# Nanobody side chains at a helical surface of SecD

The target was the preprotein translocase subunit SecD from Mycobacteriales, or possibly one domain of it, and the binder was a nanobody.

Target sequence: MTVRPEDVLPDDQSTADFGGTPLRKGTVAAFVRNAQSLEAAREGSPEADELVAALTAAVPQLRAIGVLDVFAPVSPRLRAVVDAAEG

Starting nanobody sequence: QVQLVESGGGLVQPGGSLRLSCVASGFTGRFLLSNWFRQAPGKEREFVAGVYPGGTGTYYADSVKGRFTVSRDDAKNTVYLQMNSLKPEDTGVYYCKRFDVKRNAWLWGQGTQVTVSS

Predicted structure:
């Protein structure tokens, strides 16, 4: 049987718990947007620095829902972030 | 508590070489991106080079490409900057900046002076 979006996170909730890690709606989408922004940011800029911090902080949440068991980062920079975070 | 300490700066003639080191003390975690910046008197601090762990990549400002090489030894918590073919324009204070993954924070060193002069 298939799993529907509301089976993972009911419509009346904005967060769900995955093995002790609370996950908010939009977590994956925000990660993707931040990763795309990092690729466009200048090396060493304040922008890039903030994006590195935000991406690194989100990795445990992505691991908790299994995204990284199914998908791998294409970008070498993003792969380095994922490999360093909570490894 | 965690300190980044740069060393290897000094006075060198144009065309010469220096190797900078940045050692982390009091550190028990993992650094992600490790960068070198420099600042000449009266100028803004500017990016020089950066390195990601595990051979993922190195990045250089256009002004130093082909002359400088950044590298790291994670077992020693150290990042290096090999500077070859030095020019007077490379004169400045060189700073190490590293991302502490556990603290989710960027750390700066105190800087080391590089002077390229006849």
């Amino acid at each position: 049987m298939t799993v529907r979006p509301e089976d993972v996170l009911p419509d009346d909730q904005s967060t769900a718990d995955f093995g002790g890690t609370p996950l908010r709606k939009g977590t994956v989408a925000a990660f993707v947007r931040n990763a795309q922004s990092l690729e466009a940011a200048r090396e060493g800029s304040p922008e890039a620095d903030e994006l590195v911090a935000a991406l690194t902080a989100a990795v445990p949440q992505l691991r908790a829902i299994g995204v990284l068991d199914v998908f791998a980062p294409v970008s070498p920079r993003l792969r380095a972030v994922v490999d360093a975070a909570e490894g | 508590q965690v300190q980044l300490v740069e060393s290897g700066g000094g006075l060198v003639q144009p065309g010469g070489s220096l190797r900078l080191s940045c050692v982390a003390s009091g550190f028990t975690g993992r650094f992600l991106l490790s960068n070198w910046f420099r600042q000449a008197p009266g100028k803004e601090r500017e990016f020089v080079a950066g390195v990601y762990p595990g051979g993922t990549g190195t990045y250089y400002a256009d002004s130093v490409k082909g002359r400088f090489t950044v590298s790291r030894d994670d077992a020693k918590n150290t990042v290096y900057l090999q500077m070859n073919s030095l020019k007077p324009e490379d004169t400045g204070v060189y700073y190490c900046k590293r991302f502490d993954v556990k603290r989710n924070a960027w750390l700066w060193g105190q800087g080391t002076q590089v002077t390229v002069s006849s």

Residues are numbered sequentially along each chain, not by an antibody scheme. All structures and effects on binding described here were predicted by computation, and none was measured.

The site comprised two helical stretches of the target and their adjoining loops. One stretch presented Asp49, Val52, Ala53, Thr56 and Ala57, and the other Pro76, Arg77, Ala80, Val81 and Ala84. The loops supplied Glu43, Gly44, Ala85 and Glu86. In the starting complex, the nanobody's CDR3 lay mainly along the first stretch and its CDR1 and CDR2 along the second, while its framework covered target Glu43 and Gly44. Each candidate was made from the current lead, the best design up to that point, and compared with it.

## The CDR2 loop and the helical faces

The first candidate carried Gly54→Ser in CDR2 and was, by the model, more likely to bind than the starting design. Neither residue kept a steady contact with the target, so the interface did not explain the gain. Serine is less flexible than glycine and may have steadied the loop. This candidate became the current lead.

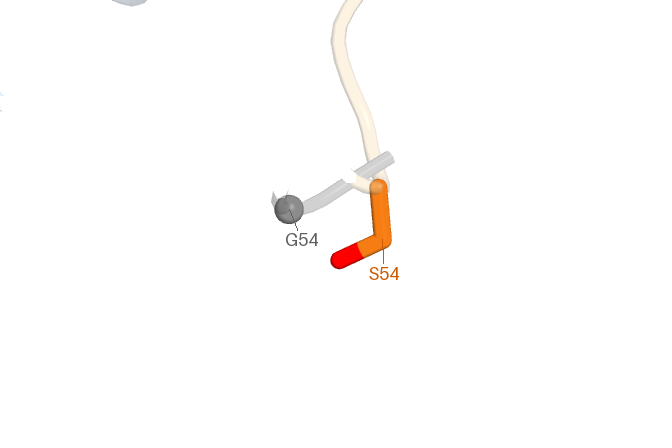
Gly54→Ser, with no target residue near enough to draw; close-ups show the old side chain in gray, the new one in orange and target residues in blue. These views use one predicted model apiece and draw its polar contacts as dashes; a bond that most other predictions lack is treated as absent in the text.

Phe99→Ile, in CDR3, made predicted binding far less likely. The phenylalanine had rested against target Val52, Ala53 and Thr56, whereas the isoleucine candidate could not be placed reliably on the target. Both side chains are hydrophobic, so the reach and flat shape of the ring probably mattered.

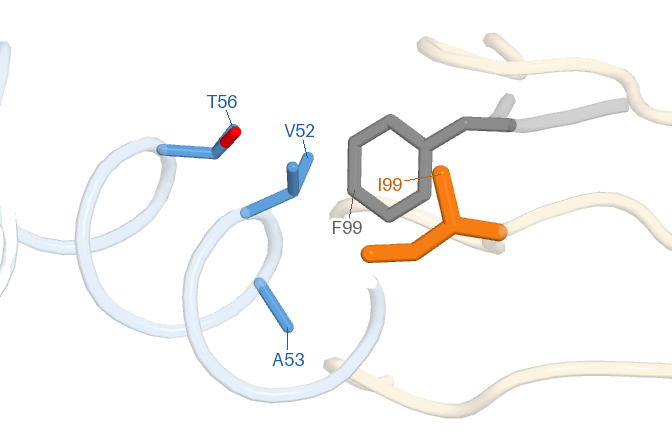
Phe99→Ile beside target Val52, Ala53 and Thr56.

With Leu32→Trp in CDR1, the model judged the nanobody much less likely to bind. The leucine had fitted against target Ala80, Val81 and Ala84, and no dependable complex emerged with tryptophan. The bulky indole may have needed more room than this helical face allowed.

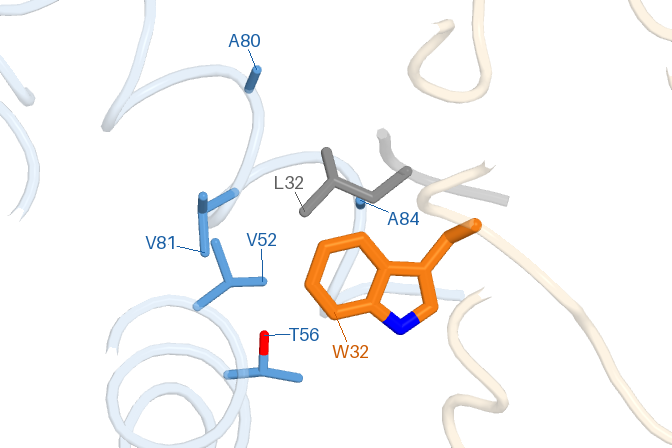
Leu32→Trp among target Val52, Thr56, Ala80, Val81 and Ala84.

Val101→Phe, in CDR3, sharply lowered the modelled likelihood of binding. Valine had made a compact nonpolar contact with target Ala84, but with phenylalanine the binding arrangement became uncertain. Crowding near the end of the helix was a plausible cause.

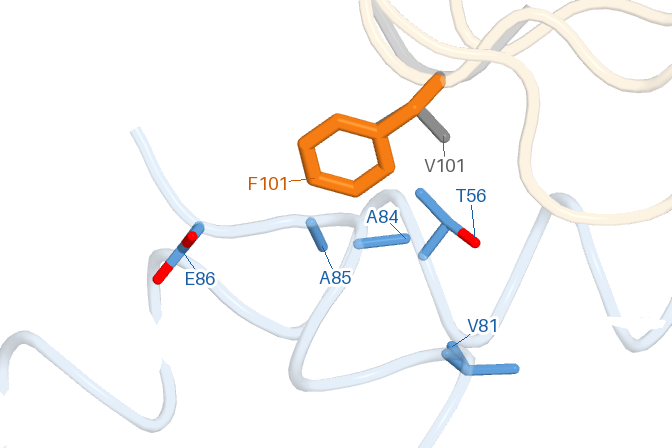
Val101→Phe laid onto the earlier design's pose, near target Thr56, Val81, Ala84, Ala85 and Glu86.

The candidate with Asn104→Asp, also in CDR3, was far less likely to bind in the model. The asparagine had lain against target Ala53, and its replacement gave no trustworthy pose. Aspartate is similar in size but lacks the amide's hydrogen-bond donor and adds a negative charge, which may have suited neither the alanine nor this generally acidic target.

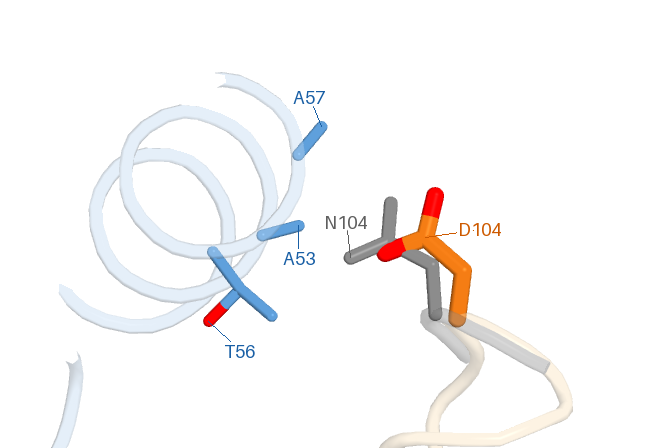
Asn104→Asp laid onto the earlier design's pose, near target Ala53, Thr56 and Ala57.

## CDR1 and its surroundings

Leu32→Val left the nanobody less likely to bind, by the model. The shorter side chain still met target Val81 and Ala84 but no longer reached Ala80. Binder Val101 shifted from target Ala84 to target Thr56, binder Thr56 left target Pro76, and binder Asn104 left target Ala53. Shortening this residue appeared to disturb the fit well beyond its own position.

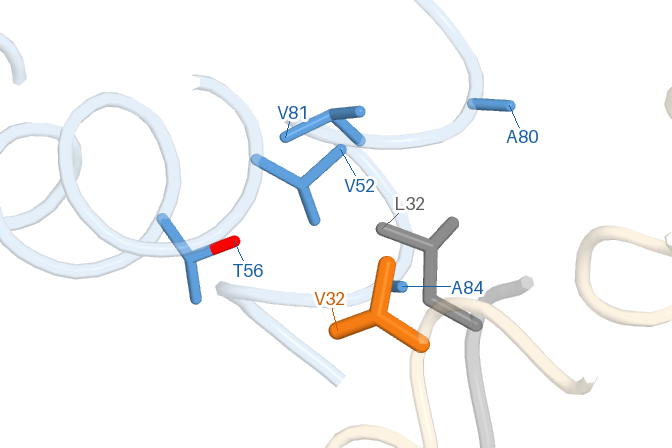
Leu32→Val among target Val52, Thr56, Ala80, Val81 and Ala84.

After Arg30→Tyr, the predicted likelihood of binding was about the same. The arginine had leaned on target Ala84 and hydrogen-bonded to its backbone, while the tyrosine only grazed target Gly87. The arginine's contacts at this rim therefore seemed dispensable, although with no gain the edit was not kept.

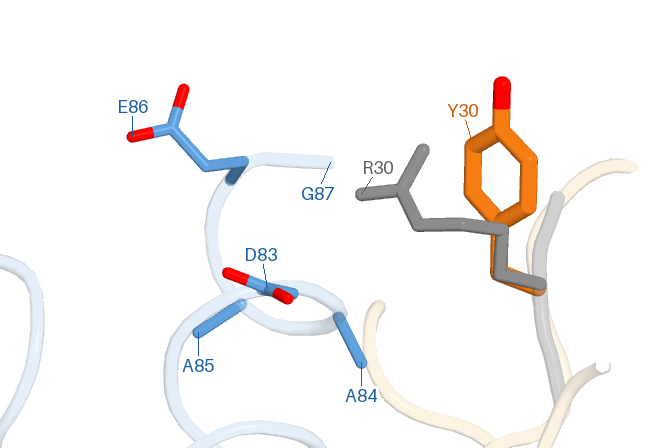
Arg30→Tyr beside target Asp83, Ala84, Ala85, Glu86 and Gly87.

For Asn35→Leu, the model found binding much less likely. The asparagine had only brushed target Gly44, yet the leucine candidate had no reliable placement. So slight a contact could not account for the loss, and the asparagine may instead have supported the nanobody's own structure.

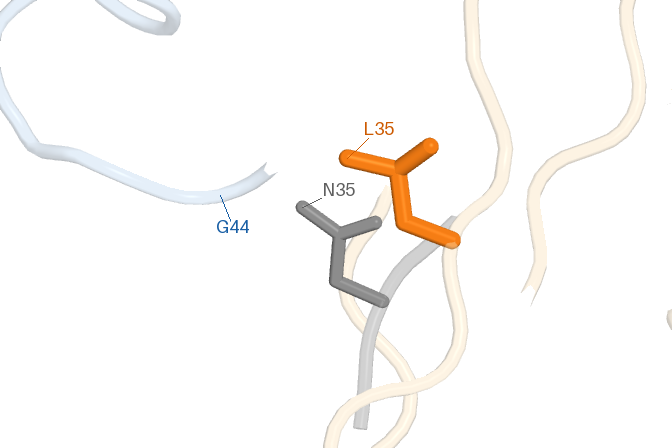
Asn35→Leu near target Gly44.

Leu32→Gln produced a candidate that the model rated less likely to bind. Glutamine hydrogen-bonded to target Thr56 and the backbone of Val81 and stayed against Ala84, but gave up leucine's packing on Ala80 and Val81. Elsewhere, binder Arg30 bonded to the backbone of target Ala85, binder Leu33 met target Val52, and binder Tyr52 met target Val81. However, Tyr52 lost its hydrogen bond and packing with target Arg77, and binder Thr56 left target Pro76. The new polar bonds apparently did not repay the loss of a well-fitted nonpolar side chain.

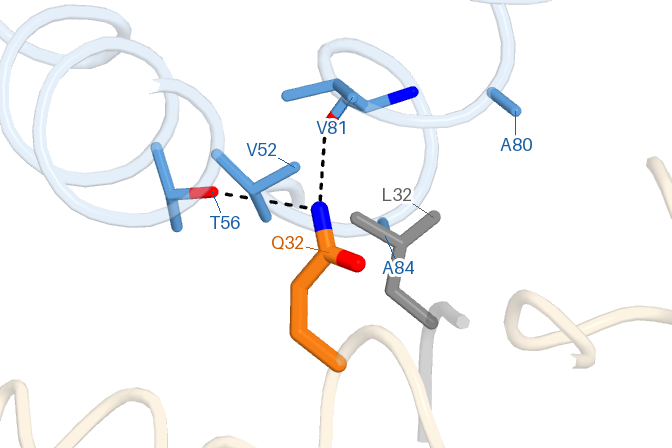
Leu32→Gln among target Val52, Thr56, Ala80, Val81 and Ala84.

## CDR2 beside target Arg77

Gly57→Leu made the nanobody more likely to bind, according to the model. Glycine had offered no lasting contact, whereas leucine lay against target Pro76 and Arg77, and neighbouring binder Thr56 withdrew from target Pro76 and Ala80. A proline ring and the hydrocarbon portion of an arginine both suit a nonpolar partner, and leucine probably covered this patch better. The candidate, which also retained Ser54, became the current lead.

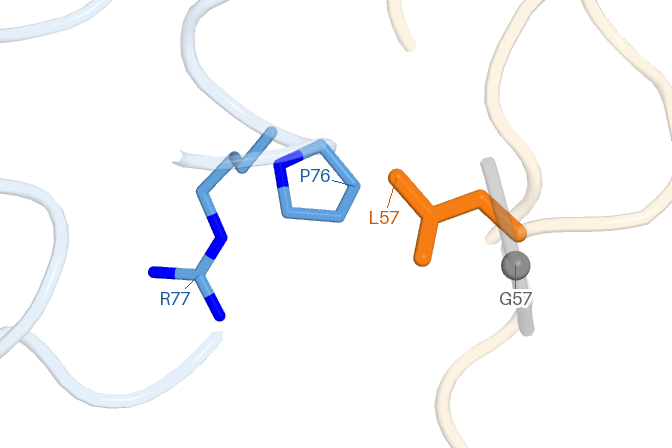
Gly57→Leu beside target Pro76 and Arg77.

The edit Tyr52→Phe left binding far less likely in the model. The ring still rested on target Arg77 and Ala80, but the hydrogen bond that tyrosine made to target Glu43 in the current lead was gone. Binder Leu32 also lost touch with target Ala80. Since the two residues differ only by a hydroxyl, that group probably helped anchor CDR2.

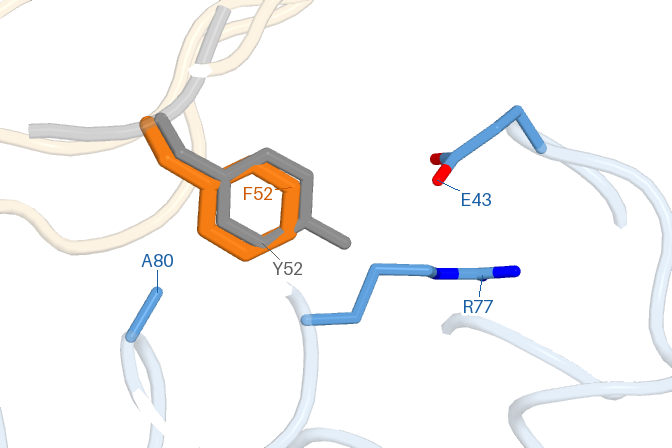
Tyr52→Phe beside target Glu43, Arg77 and Ala80.

## CDR3 and CDR1 across the site

Ala105→Val, in CDR3, left the modelled likelihood of binding essentially unchanged. Neither side chain engaged the target steadily, so the extra nonpolar bulk seemingly had nothing to cover. The current lead kept its alanine.

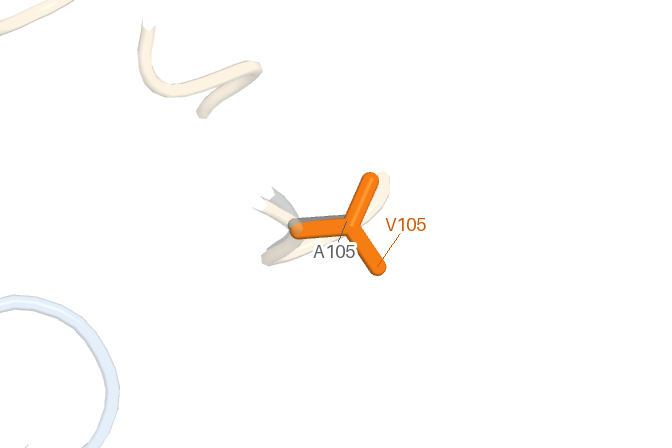
Ala105→Val, with no target residue close enough to be drawn.

With Phe99→Tyr, binding was predicted to be less likely. Tyrosine stayed against target Ala53 and Thr56 and added a hydrogen bond to the Ala53 backbone, but the contact with target Val52 disappeared. Binder Asn104 also moved from target Ala53 to Ala57. Taken with the isoleucine result, this suggested that the patch preferred a wholly nonpolar aromatic ring.

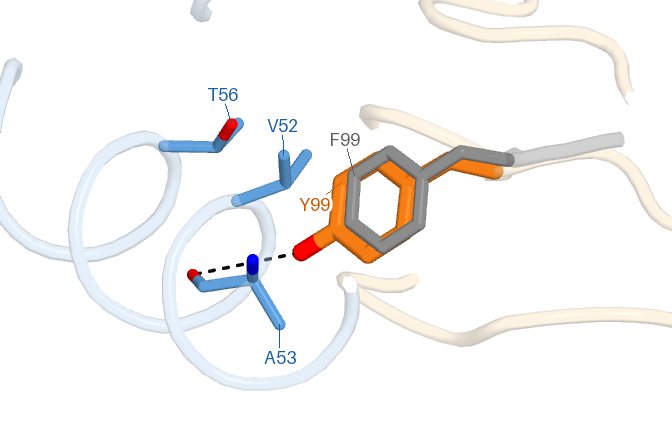
Phe99→Tyr beside target Val52, Ala53 and Thr56.

The Arg30→Lys candidate was about as likely to bind as the current lead, by the model. Arginine's hydrogen bonds to the backbone of target Ala84 and Glu86 gave way to packing on Ala84 and a salt bridge with Glu86. As with tyrosine, changing the contacts at this probably exposed position made little difference, and arginine stayed.

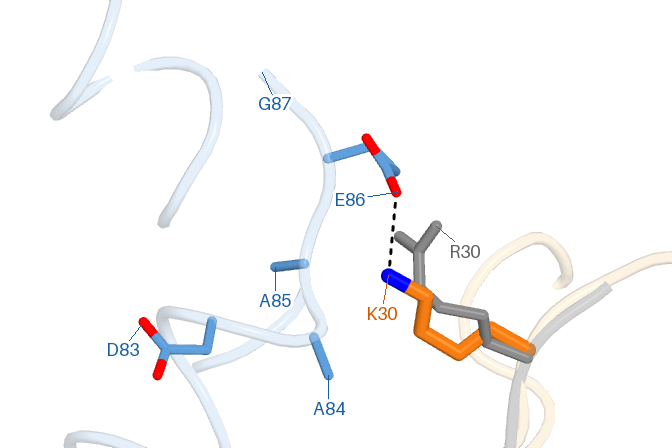
Arg30→Lys beside target Asp83, Ala84, Ala85, Glu86 and Gly87.

Lys97→Pro, at the base of CDR3, greatly reduced the predicted likelihood of binding. The lysine had formed a salt bridge with target Asp49, and the proline candidate yielded no convincing complex. Proline both removes the charge and constrains the backbone, so either effect could have been responsible.

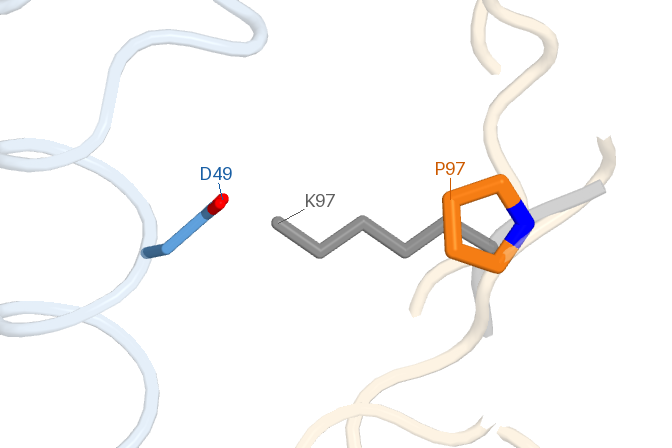
Lys97→Pro laid onto the earlier design's pose, near target Asp49.

With Leu33→Ile in CDR1, the model rated the nanobody more likely to bind. Leucine had made only glancing contact with target Glu43, whereas isoleucine settled against target Val52, and binder Tyr52 gained packing on Glu43. Moving the branch closer to the backbone may have directed this side chain toward a better, nonpolar partner. The edit was kept.

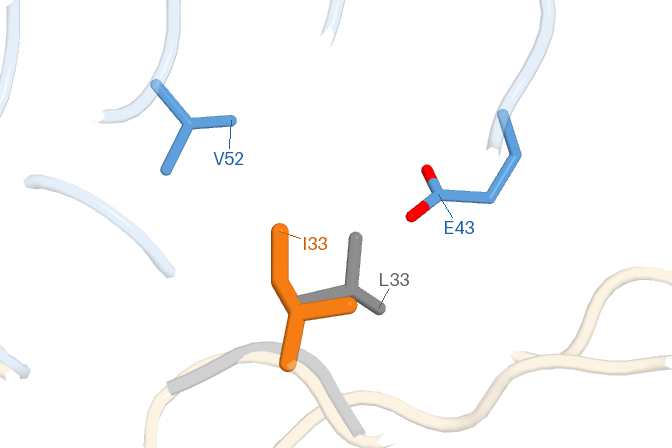
Leu33→Ile near target Glu43 and Val52.

## The resulting interface

The best design overall carried Leu33→Ile/Gly54→Ser/Gly57→Leu. By the model it was far more likely to bind than the starting nanobody, although its predicted interface was only moderately confident.

Final nanobody sequence: QVQLVESGGGLVQPGGSLRLSCVASGFTGRFLISNWFRQAPGKEREFVAGVYPSGTLTYYADSVKGRFTVSRDDAKNTVYLQMNSLKPEDTGVYYCKRFDVKRNAWLWGQGTQVTVSS

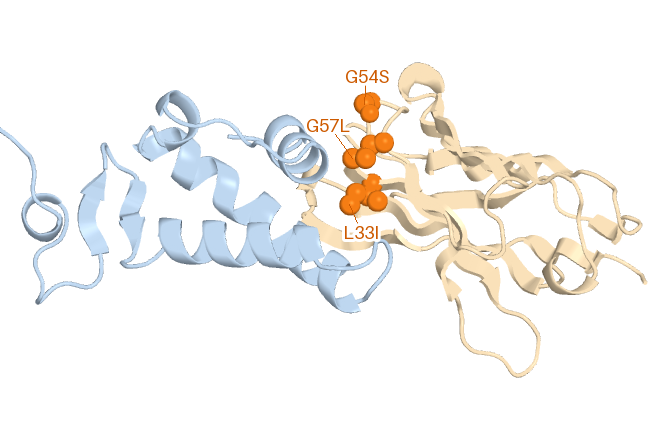
The final complex, with the target in pale blue, the binder in pale orange and the side chains that differ from the start as orange spheres.

## What the target wants from a binder

The predictions favored closely fitted nonpolar side chains on the target's helices. These were binder Leu32 against Ala80, Val81 and Ala84, binder Phe99 against Val52, Ala53 and Thr56, and the compact binder Val101 against Ala84. Coverage improved with binder Ile33 on Val52 and binder Leu57 on Arg77, while binder Ser54 was favored without any steady contact.

The favored polar partners were binder Tyr52, whose hydroxyl bonded to target Glu43 and Arg77 in the final complex, binder Lys97 opposite target Asp49, and the neutral binder Asn104 at target Ala53. Binder Phe37, Phe47, Tyr59 and Trp106 also touched the target but were never varied. Binder positions 30 and 105 tolerated the edits tried without benefit.

The predictions argued against large aromatic rings at binder positions 32 and 101, smaller or more polar residues at 32 and 99, phenylalanine at 52, aspartate at 104, proline at 97 and leucine at 35. On the nonpolar helical faces, they favored preserving the fit over trading it for an extra hydrogen bond.